Q: The target is a LytTR family transcriptional regulator from Flavobacteriaceae, and the sequence shown may be only one domain of it. The binder is a 72-residue minibinder.
Target sequence: MLNLKQQKPKLNKICLATSDGFDFIEVNKILYCKAEGSYTEFVINNSEKLLVSKHLKEYENLLLEQDFMRVHNSYLINLKEVKKYVKSDGGYIIMNNGDIVSVTRSKKEDFIKVMSYLTN
Starting binder sequence: MSEREEFRRRLRELERRYERIKERFIESGGKNLPEVKREVRELAEELEAIRPYGIEDTMSLKFKMEGILDIQ

Structure prediction before any mutation:
């Protein structure tokens, strides 16, 4: 019975394990996630930032279903919160809050294709 | 001024300086990346000097600077 409840849910919220307990955050308010070793920083659109002592990999499959994309070993971004992609000088993404996110060379074509498809 | 108040004042100063560098870089369309990286590295050194006073408080700015430093 309990094993059947471990199926991947499609939720409006994600549970983030913090040092004090659990925060439940609306997925559509997350701009991006930054991996740093065993920590993950979740950047929220209201200037809130949550530091979670879990690897980004633990959240990746869930977020990939919610229009997030891994554009760098350290960045999982919400494609709906991308403001601009600048191709020159190696290429980079500007998020809606003004943060700059680098894109690895191998991900550039895929990122551009996905963004073109989503804006159609 | 307490050590904690001085730390927060310095952190906010570094944050403002970073935001100015980032804004100039974006407004230029990404020009002068080597010079911009040099400026950001100088800020990163200053951030590292205050990091022992608030490791978790400094992580967000550190991550933002890496966004520029990691551009090829």
């Amino acid at each position: 019975m309990l094993n059947l409840k471990q199926q991947k849910p499609k939720l409006n919220k994600i549970c983030l394990a913090t040092s004090d307990g659990f925060d439940f955050i609306e997925v559509n308010k997350i701009l991006y996630c930054k991996a740093e070793g065993s920590y993950t920083e979740f950047v929220i659109n209201n200037s809130e930032k949550l530091l979670v002592s879990k690897h980004l990999k633990e959240y990746e499959n869930l977020l990939l279903e919610q229009d997030f994309m891994r554009v760098h070993n350290s960045y999982l971004i919400n494609l709906k919160e991308v403001k601009k992609y600048v191709k020159s000088d190696g290429g980079y993404i500007i998020m809606n809050n003004g943060d700059i996110v680098s894109v690895t060379r191998s991900k550039k074509e895929d990122f551009i294709k996905v963004m073109s498809y989503l804006t159609n | 001024m307490s050590e904690r108040e001085e730390f927060r004042r310095r952190l906010r100063e570094l944050e403002r300086r970073y935001e100015r560098i980032k804004e100039r870089f974006i407004e230029s369309g990404g020009k002068n990346l080597p010079e911009v990286k040099r400026e950001v590295r100088e800020l990163a050194e200053e951030l590292e000097a205050i990091r022992p006073y608030g490791i978790e408080d400094t992580m967000s700015l550190k991550f933002k600077m890496e966004g520029i430093l990691d551009i090829q």
Which part of the target is in play?

A: A mostly stranded face. Target residues Y32, K34, E36, E41, K49, L50 and L51 form one stretch, with charged side chains beside greasy ones. H72, Y75, Y92, I94 and I100 form another, with loop residues such as S74, S88, D89 and G90 nearby. A binder therefore meets both charge and hydrophobic surface here. Every structure and every effect on binding discussed below comes from a structure prediction model, not from a laboratory test.

Q: Start with position 70, near the end of the binder's third helix. How does D70F alter the way the binder recognises the target?

A: Recognition improves, by prediction, and D70F becomes the baseline. The starting design has no trustworthy predicted pose, so what D70 was doing can't be said. In the variant, F70 lies against the target's H72. A plausible reason is that an aromatic ring offers this surface more to hold than a short, charged aspartate.

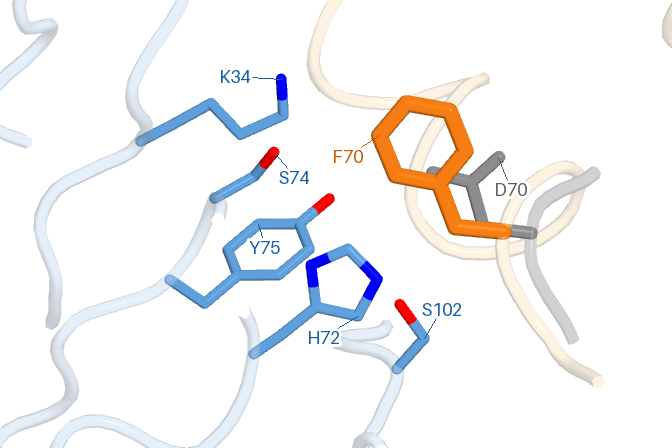
D70F on the binder, with the old side chain in gray, the new one in orange and target residues K34, H72, S74, Y75 and S102 in blue. The close-ups each come from a single predicted structure, whose polar contacts are dashed; only those that persist from model to model count as bonds in the text.

Q: Position 72 is the binder's last residue, in a loop. Any binding benefit from Q72N?

A: No benefit and no harm is predicted, so the baseline stays as it is. Q72 uses its side chain to hydrogen-bond to the backbone of the target's R105, and also rests against that residue. N72, one carbon shorter, makes only slight contact with D89, G90 and R105. Since losing the hydrogen bond costs so little, this contact is probably not one the interface depends on.

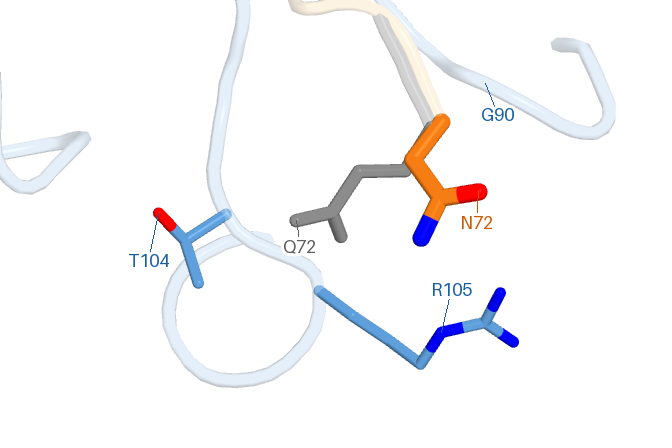
Q72N on the binder, near target residues G90, T104 and R105.

Q: Back to position 70, now phenylalanine. If F70S were adopted, would it be worth keeping for binding purposes?

A: No, predicted binding declines with it, and by a large margin. The baseline keeps F70. With phenylalanine, the binder has a ring against the target's H72; with serine, the model no longer settles on a reliable pose. Serine is small and polar, so it likely can't replace the hydrophobic surface the ring supplied.

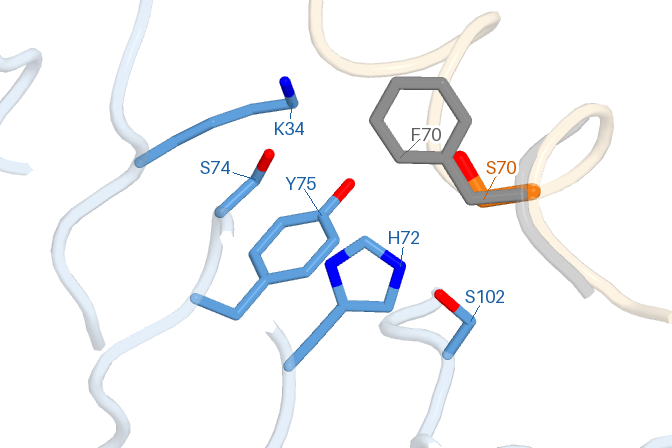
F70S on the binder, near target residues K34, H72, S74, Y75 and S102.

Q: Position 60 lies earlier in the same helix. What's the binding outcome of S60F?

A: An improvement, as modelled, and S60F joins D70F in the baseline. S60 hydrogen-bonds to the target's E41 and K49. F60 gives that up and lies against E41, K49 and L51 instead. Elsewhere, F70 now also reaches Y75, while the binder's K62 loses a salt bridge with E36. The likely gain is the broad hydrophobic contact of the ring, which includes the greasy L51.

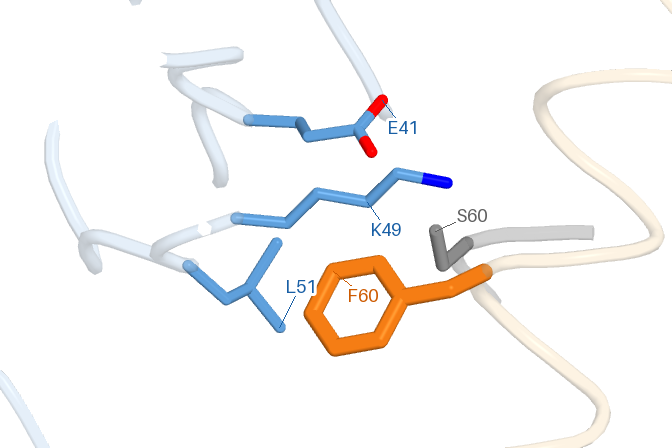
S60F on the binder, near target residues E41, K49 and L51.

Q: Next door is position 59. Is binding to the target worse or better with M59W?

A: Worse, according to the prediction, so M59 stays. Both side chains sit against the target's L51, and no other contact changes. The contacts don't explain the loss; all they show is that a larger aromatic side chain brings no new partner here.

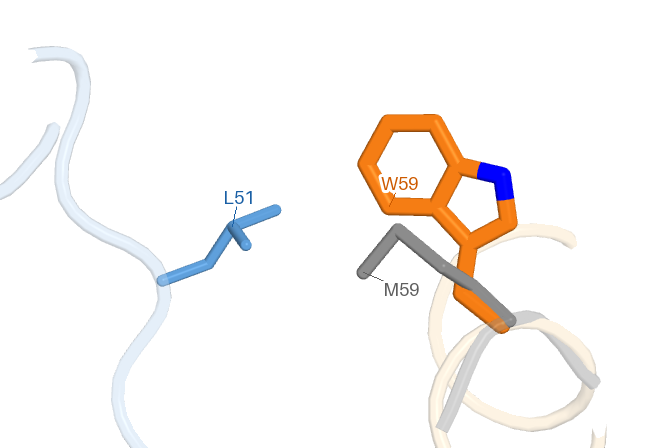
M59W on the binder, near target residue L51.

Q: Position 63 is one turn further along the third helix. What's the likely effect of F63V?

A: Likely a large loss in binding, so F63 is kept. F63 lies against the target's K34, E36 and E41, and V63 holds only K34 and E41. Other residues partly make up for this: M59 now meets E36, and K62 forms a salt bridge with it. F70, however, loses Y75. Valine's smaller side chain fits the narrower contact, but the contacts alone don't account for so big a drop.

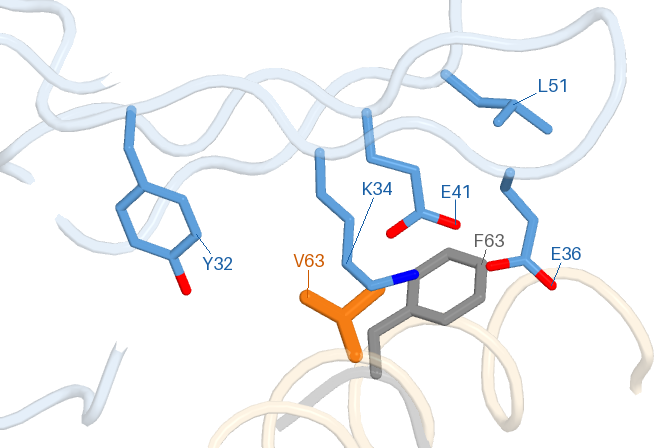
F63V on the binder, near target residues Y32, K34, E36, E41 and L51.

Q: Now a pair in the third helix, F60I with E66A. How do they alter the way the binder recognises the target?

A: Recognition worsens greatly in the prediction, and neither replacement is carried forward. In the baseline, F60 covers the target's E41, K49 and L51, while E66 lies against K34 and forms a salt bridge with it, despite having the like-charged E36 nearby. The variant has no dependable pose. It gives up an aromatic ring and a negative charge together, so the loss can't be assigned to either one.

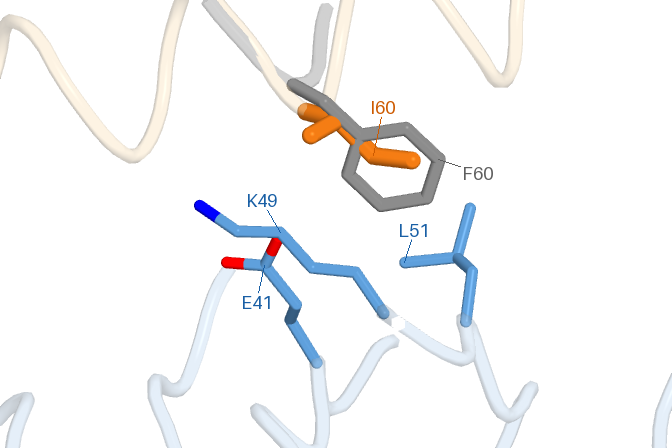
F60I, from the variant that also carries E66A, near target residues E41, K49 and L51.

Q: Position 33 is in the binder's second helix. Any binding benefit from L33Q?

A: None; it's a predicted liability, and L33 stays. L33 has no lasting contact with the target. Q33 gains one, with its side chain hydrogen-bonding to the backbone of D89 and resting against that residue. The backbone of G30 also hydrogen-bonds to Y92, and F70 touches S74. The variant has more contacts yet a worse prediction, and nothing at the interface says why.

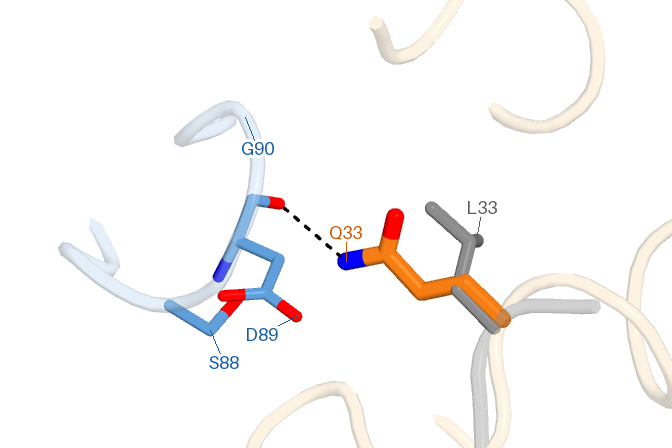
L33Q on the binder, near target residues S88, D89 and G90.

Q: Position 70 again. If F70N were adopted, would it be worth keeping for binding purposes?

A: No, computed binding declines sharply with it, and F70 remains. F70 lies against the target's H72 and Y75, whereas N70 only grazes H72, Y75 and S102. As with serine, a small polar side chain probably offers too little hydrophobic surface for this spot.

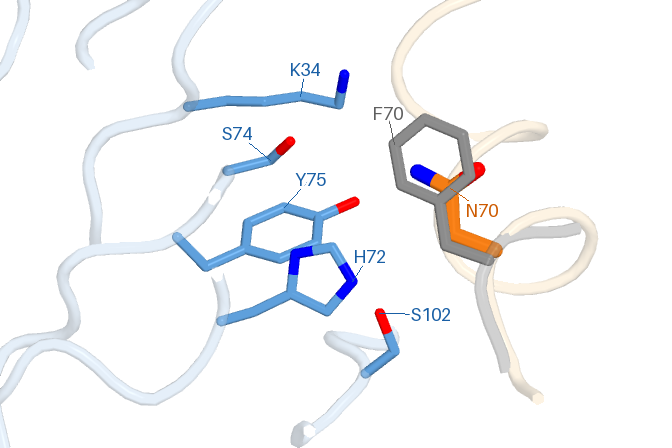
F70N on the binder, near target residues K34, H72, S74, Y75 and S102.

Q: Position 71 is in the loop just after the third helix. What's the binding outcome of I71N?

A: A large reduction is predicted, so I71 is kept. I71 rests against the target's G90 and Y92. The asparagine variant gives no reliable pose, so its own contacts can't be described. The likely reason is the swap of a greasy side chain for a polar one beside the ring of Y92.

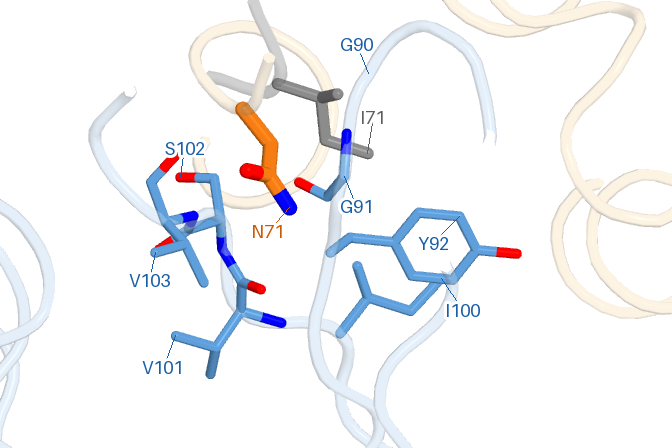
I71N laid onto the earlier design's pose, near target residues G90, G91, Y92, I100, V101, S102 and V103.

Q: Position 67, in the third helix, is a glycine. Is binding to the target worse or better with G67E?

A: Much worse, by prediction, and G67 stays. The glycine makes only light contact with the target's Y75, I100 and S102. With glutamate, the pose is no longer dependable. A long, charged side chain where there was none probably suits this close approach badly.

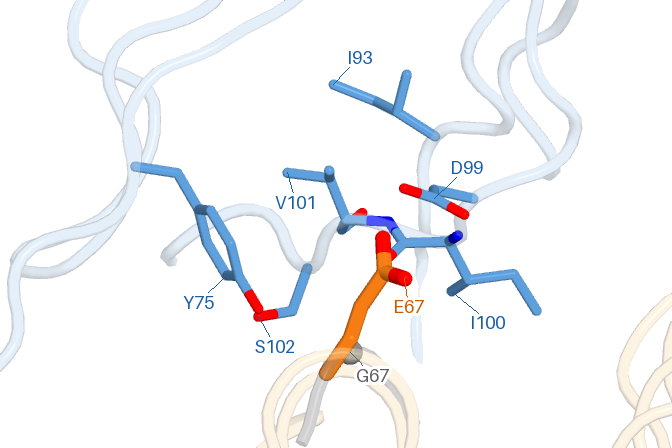
G67E laid onto the earlier design's pose, near target residues Y75, I93, D99, I100, V101 and S102.

Q: Position 63 once more, with an unbranched side chain. What's the likely effect of F63M?

A: Likely a large loss in binding, and F63 stays in the baseline. M63 touches the same target residues as F63 did: K34, E36 and E41. The contacts therefore give no explanation. Matching a list of neighbours is evidently not enough to keep the prediction strong.

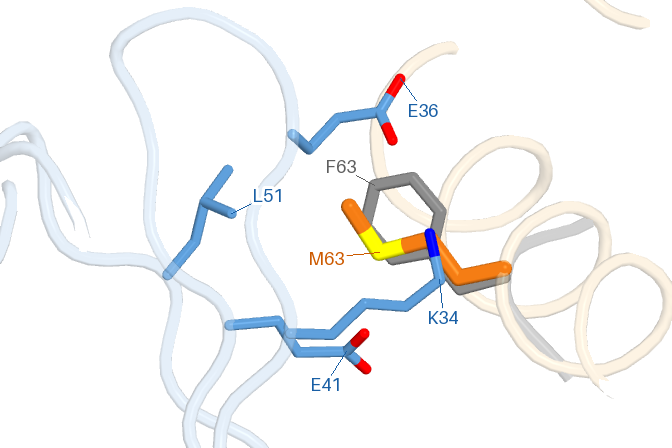
F63M on the binder, near target residues K34, E36, E41 and L51.

Q: Over to the first helix. How does F25V alter the way the binder recognises the target?

A: Recognition is predicted to worsen greatly, so F25 is retained. F25 lies against the target's Y92 and I100. V25 keeps Y92, adding a hydrogen bond from its own backbone, but loses I100. The neighbouring I26 also loses I100, and F70 loses Y75. Valine is probably too small to cover what the phenylalanine ring covered.

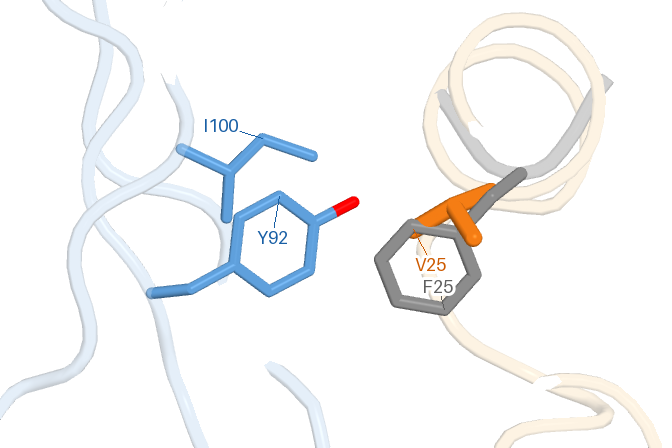
F25V on the binder, near target residues Y92 and I100.

Q: Another pair in the third helix, F63T with E66D. Any binding benefit from them?

A: Yes, a predicted benefit, and both enter the baseline. F63 touched the target's K34, E36 and E41. T63 keeps K34 and E41, hydrogen-bonds to E41, and makes a backbone hydrogen bond to Y75. D66 does what E66 did: it rests against K34 and forms a salt bridge with it, with E36's like charge still close. Elsewhere, E56 now meets L51, M59 meets E36 and K64 meets D99. Threonine's polarity may suit the charged E41, but the two replacements came together, so neither can claim the gain.

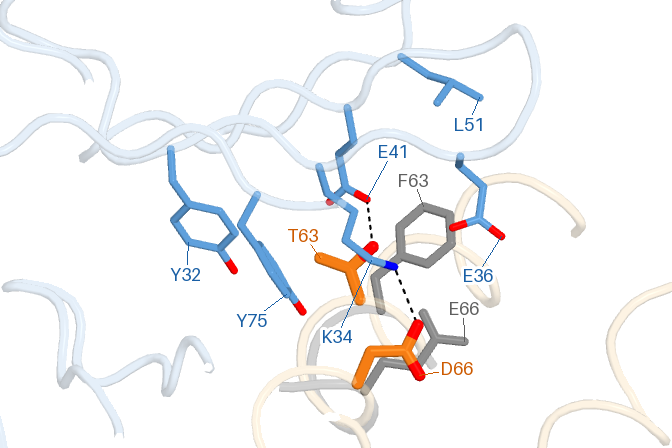
F63T and E66D on the binder, near target residues Y32, K34, E36, E41, L51 and Y75.

Q: Position 64 is beside that new threonine. If K64R were adopted, would it be worth keeping for binding purposes?

A: Not especially; predicted binding barely changes, and K64 stays. Lysine and arginine both rest against the target's D99, and both sit near the like-charged K49. Keeping the positive charge likely keeps the balance between those two neighbours.

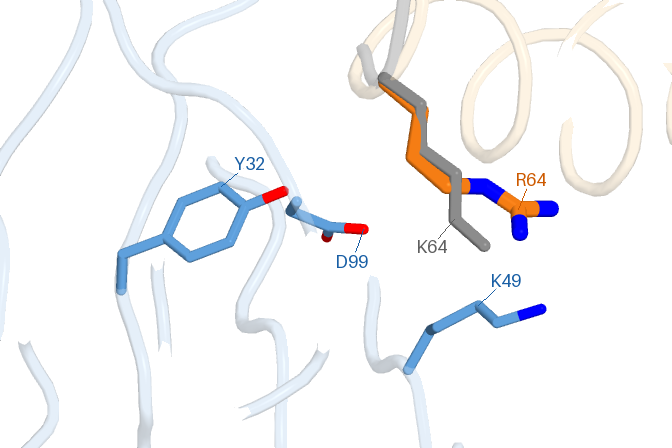
K64R on the binder, near target residues Y32, K49 and D99.

Q: Position 68, further along the third helix. What's the binding outcome of I68Y?

A: A large reduction, as modelled, so I68 is kept. Both side chains lie against the target's I100. The first helix suffers, though: K22 loses its hydrogen bond to the backbone of G98 and its contact with I100, and I26 loses I94. New contacts from L33 to D89 and from M59 to Y39 don't offset this, and K62 now sits near the like-charged K34. Tyrosine's extra bulk may be what disturbs the fit.

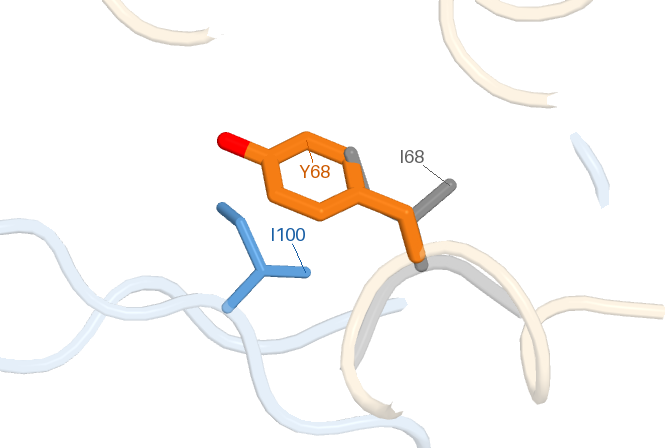
I68Y on the binder, near target residue I100.

Q: Position 25 again, this time with a larger ring. Is binding to the target worse or better with F25W?

A: Worse, in the prediction, and F25 stays. W25 still lies against the target's Y92 and I100, but the neighbouring I26 loses both I94 and I100. Valine was too small here, and tryptophan may be too large.

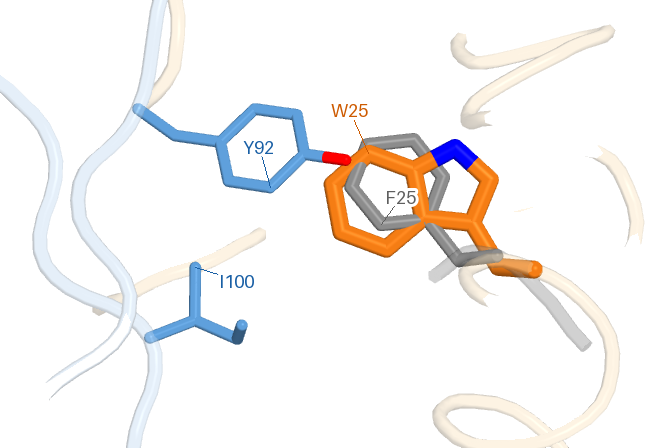
F25W on the binder, near target residues Y92 and I100.

Q: And position 67 with the smallest possible side chain. What's the likely effect of G67A?

A: Likely a large loss in binding, so G67 is kept. The backbone hydrogen bond to the target's Y75 survives, and A67 even touches I100. K62 gains a salt bridge with E36 but also sits near the like-charged K34, and K64 loses D99. Even a methyl group seems to be more than this position accepts, in line with the glutamate result.

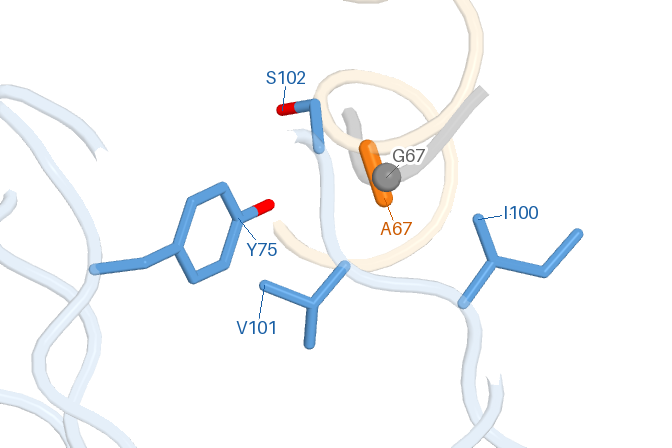
G67A on the binder, near target residues Y75, I100, V101 and S102.

Q: Which design comes out best overall?

A: The one carrying D70F, S60F, F63T and E66D. It is predicted to be far better than the starting design, and its modelled interface is confident. Whether it binds in reality is unknown.
Final binder sequence: MSEREEFRRRLRELERRYERIKERFIESGGKNLPEVKREVRELAEELEAIRPYGIEDTMFLKTKMDGILFIQ

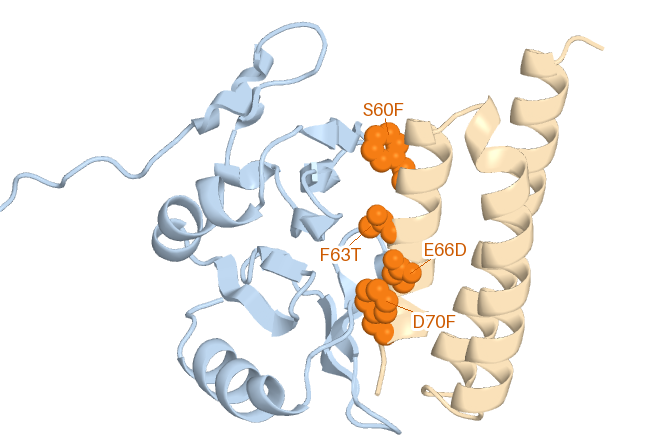
The whole final complex, with the target in pale blue, the binder in pale orange and the side chains that differ from the start as orange spheres.

Q: So what does this target want from a binder?

A: The predictions favor hydrophobic side chains of the right size against its greasy strand residues. In the first helix, F25 covers Y92 and I100, and both a smaller and a larger replacement do worse. I26, untested itself, sits beside it on I94 and I100. In the third helix, I68 meets I100, and tyrosine there is a poor swap. F70 meets H72 and Y75, where aspartate, serine and asparagine all fall short. I71 meets G90 and Y92, and asparagine fails there.

At the charged end, position 60 favors phenylalanine over serine against E41, K49 and L51; isoleucine was tried only alongside another change, so it remains unjudged. Position 66 appears to want an acid to pair with K34, though neither of its replacements was tested alone. Threonine at 63 does well alongside D66, while valine and methionine do badly alongside E66, so threonine's own share is uncertain.

Position 67 should stay glycine, as any side chain tried there is costly. M59 and L33 are also best left alone, for reasons the contacts don't reveal. Positions 64 and 72 tolerate a close relative. Above all, avoid small polar side chains at 70 and 71, added bulk at 67 and 68, and the assumption that more contacts mean better predicted binding.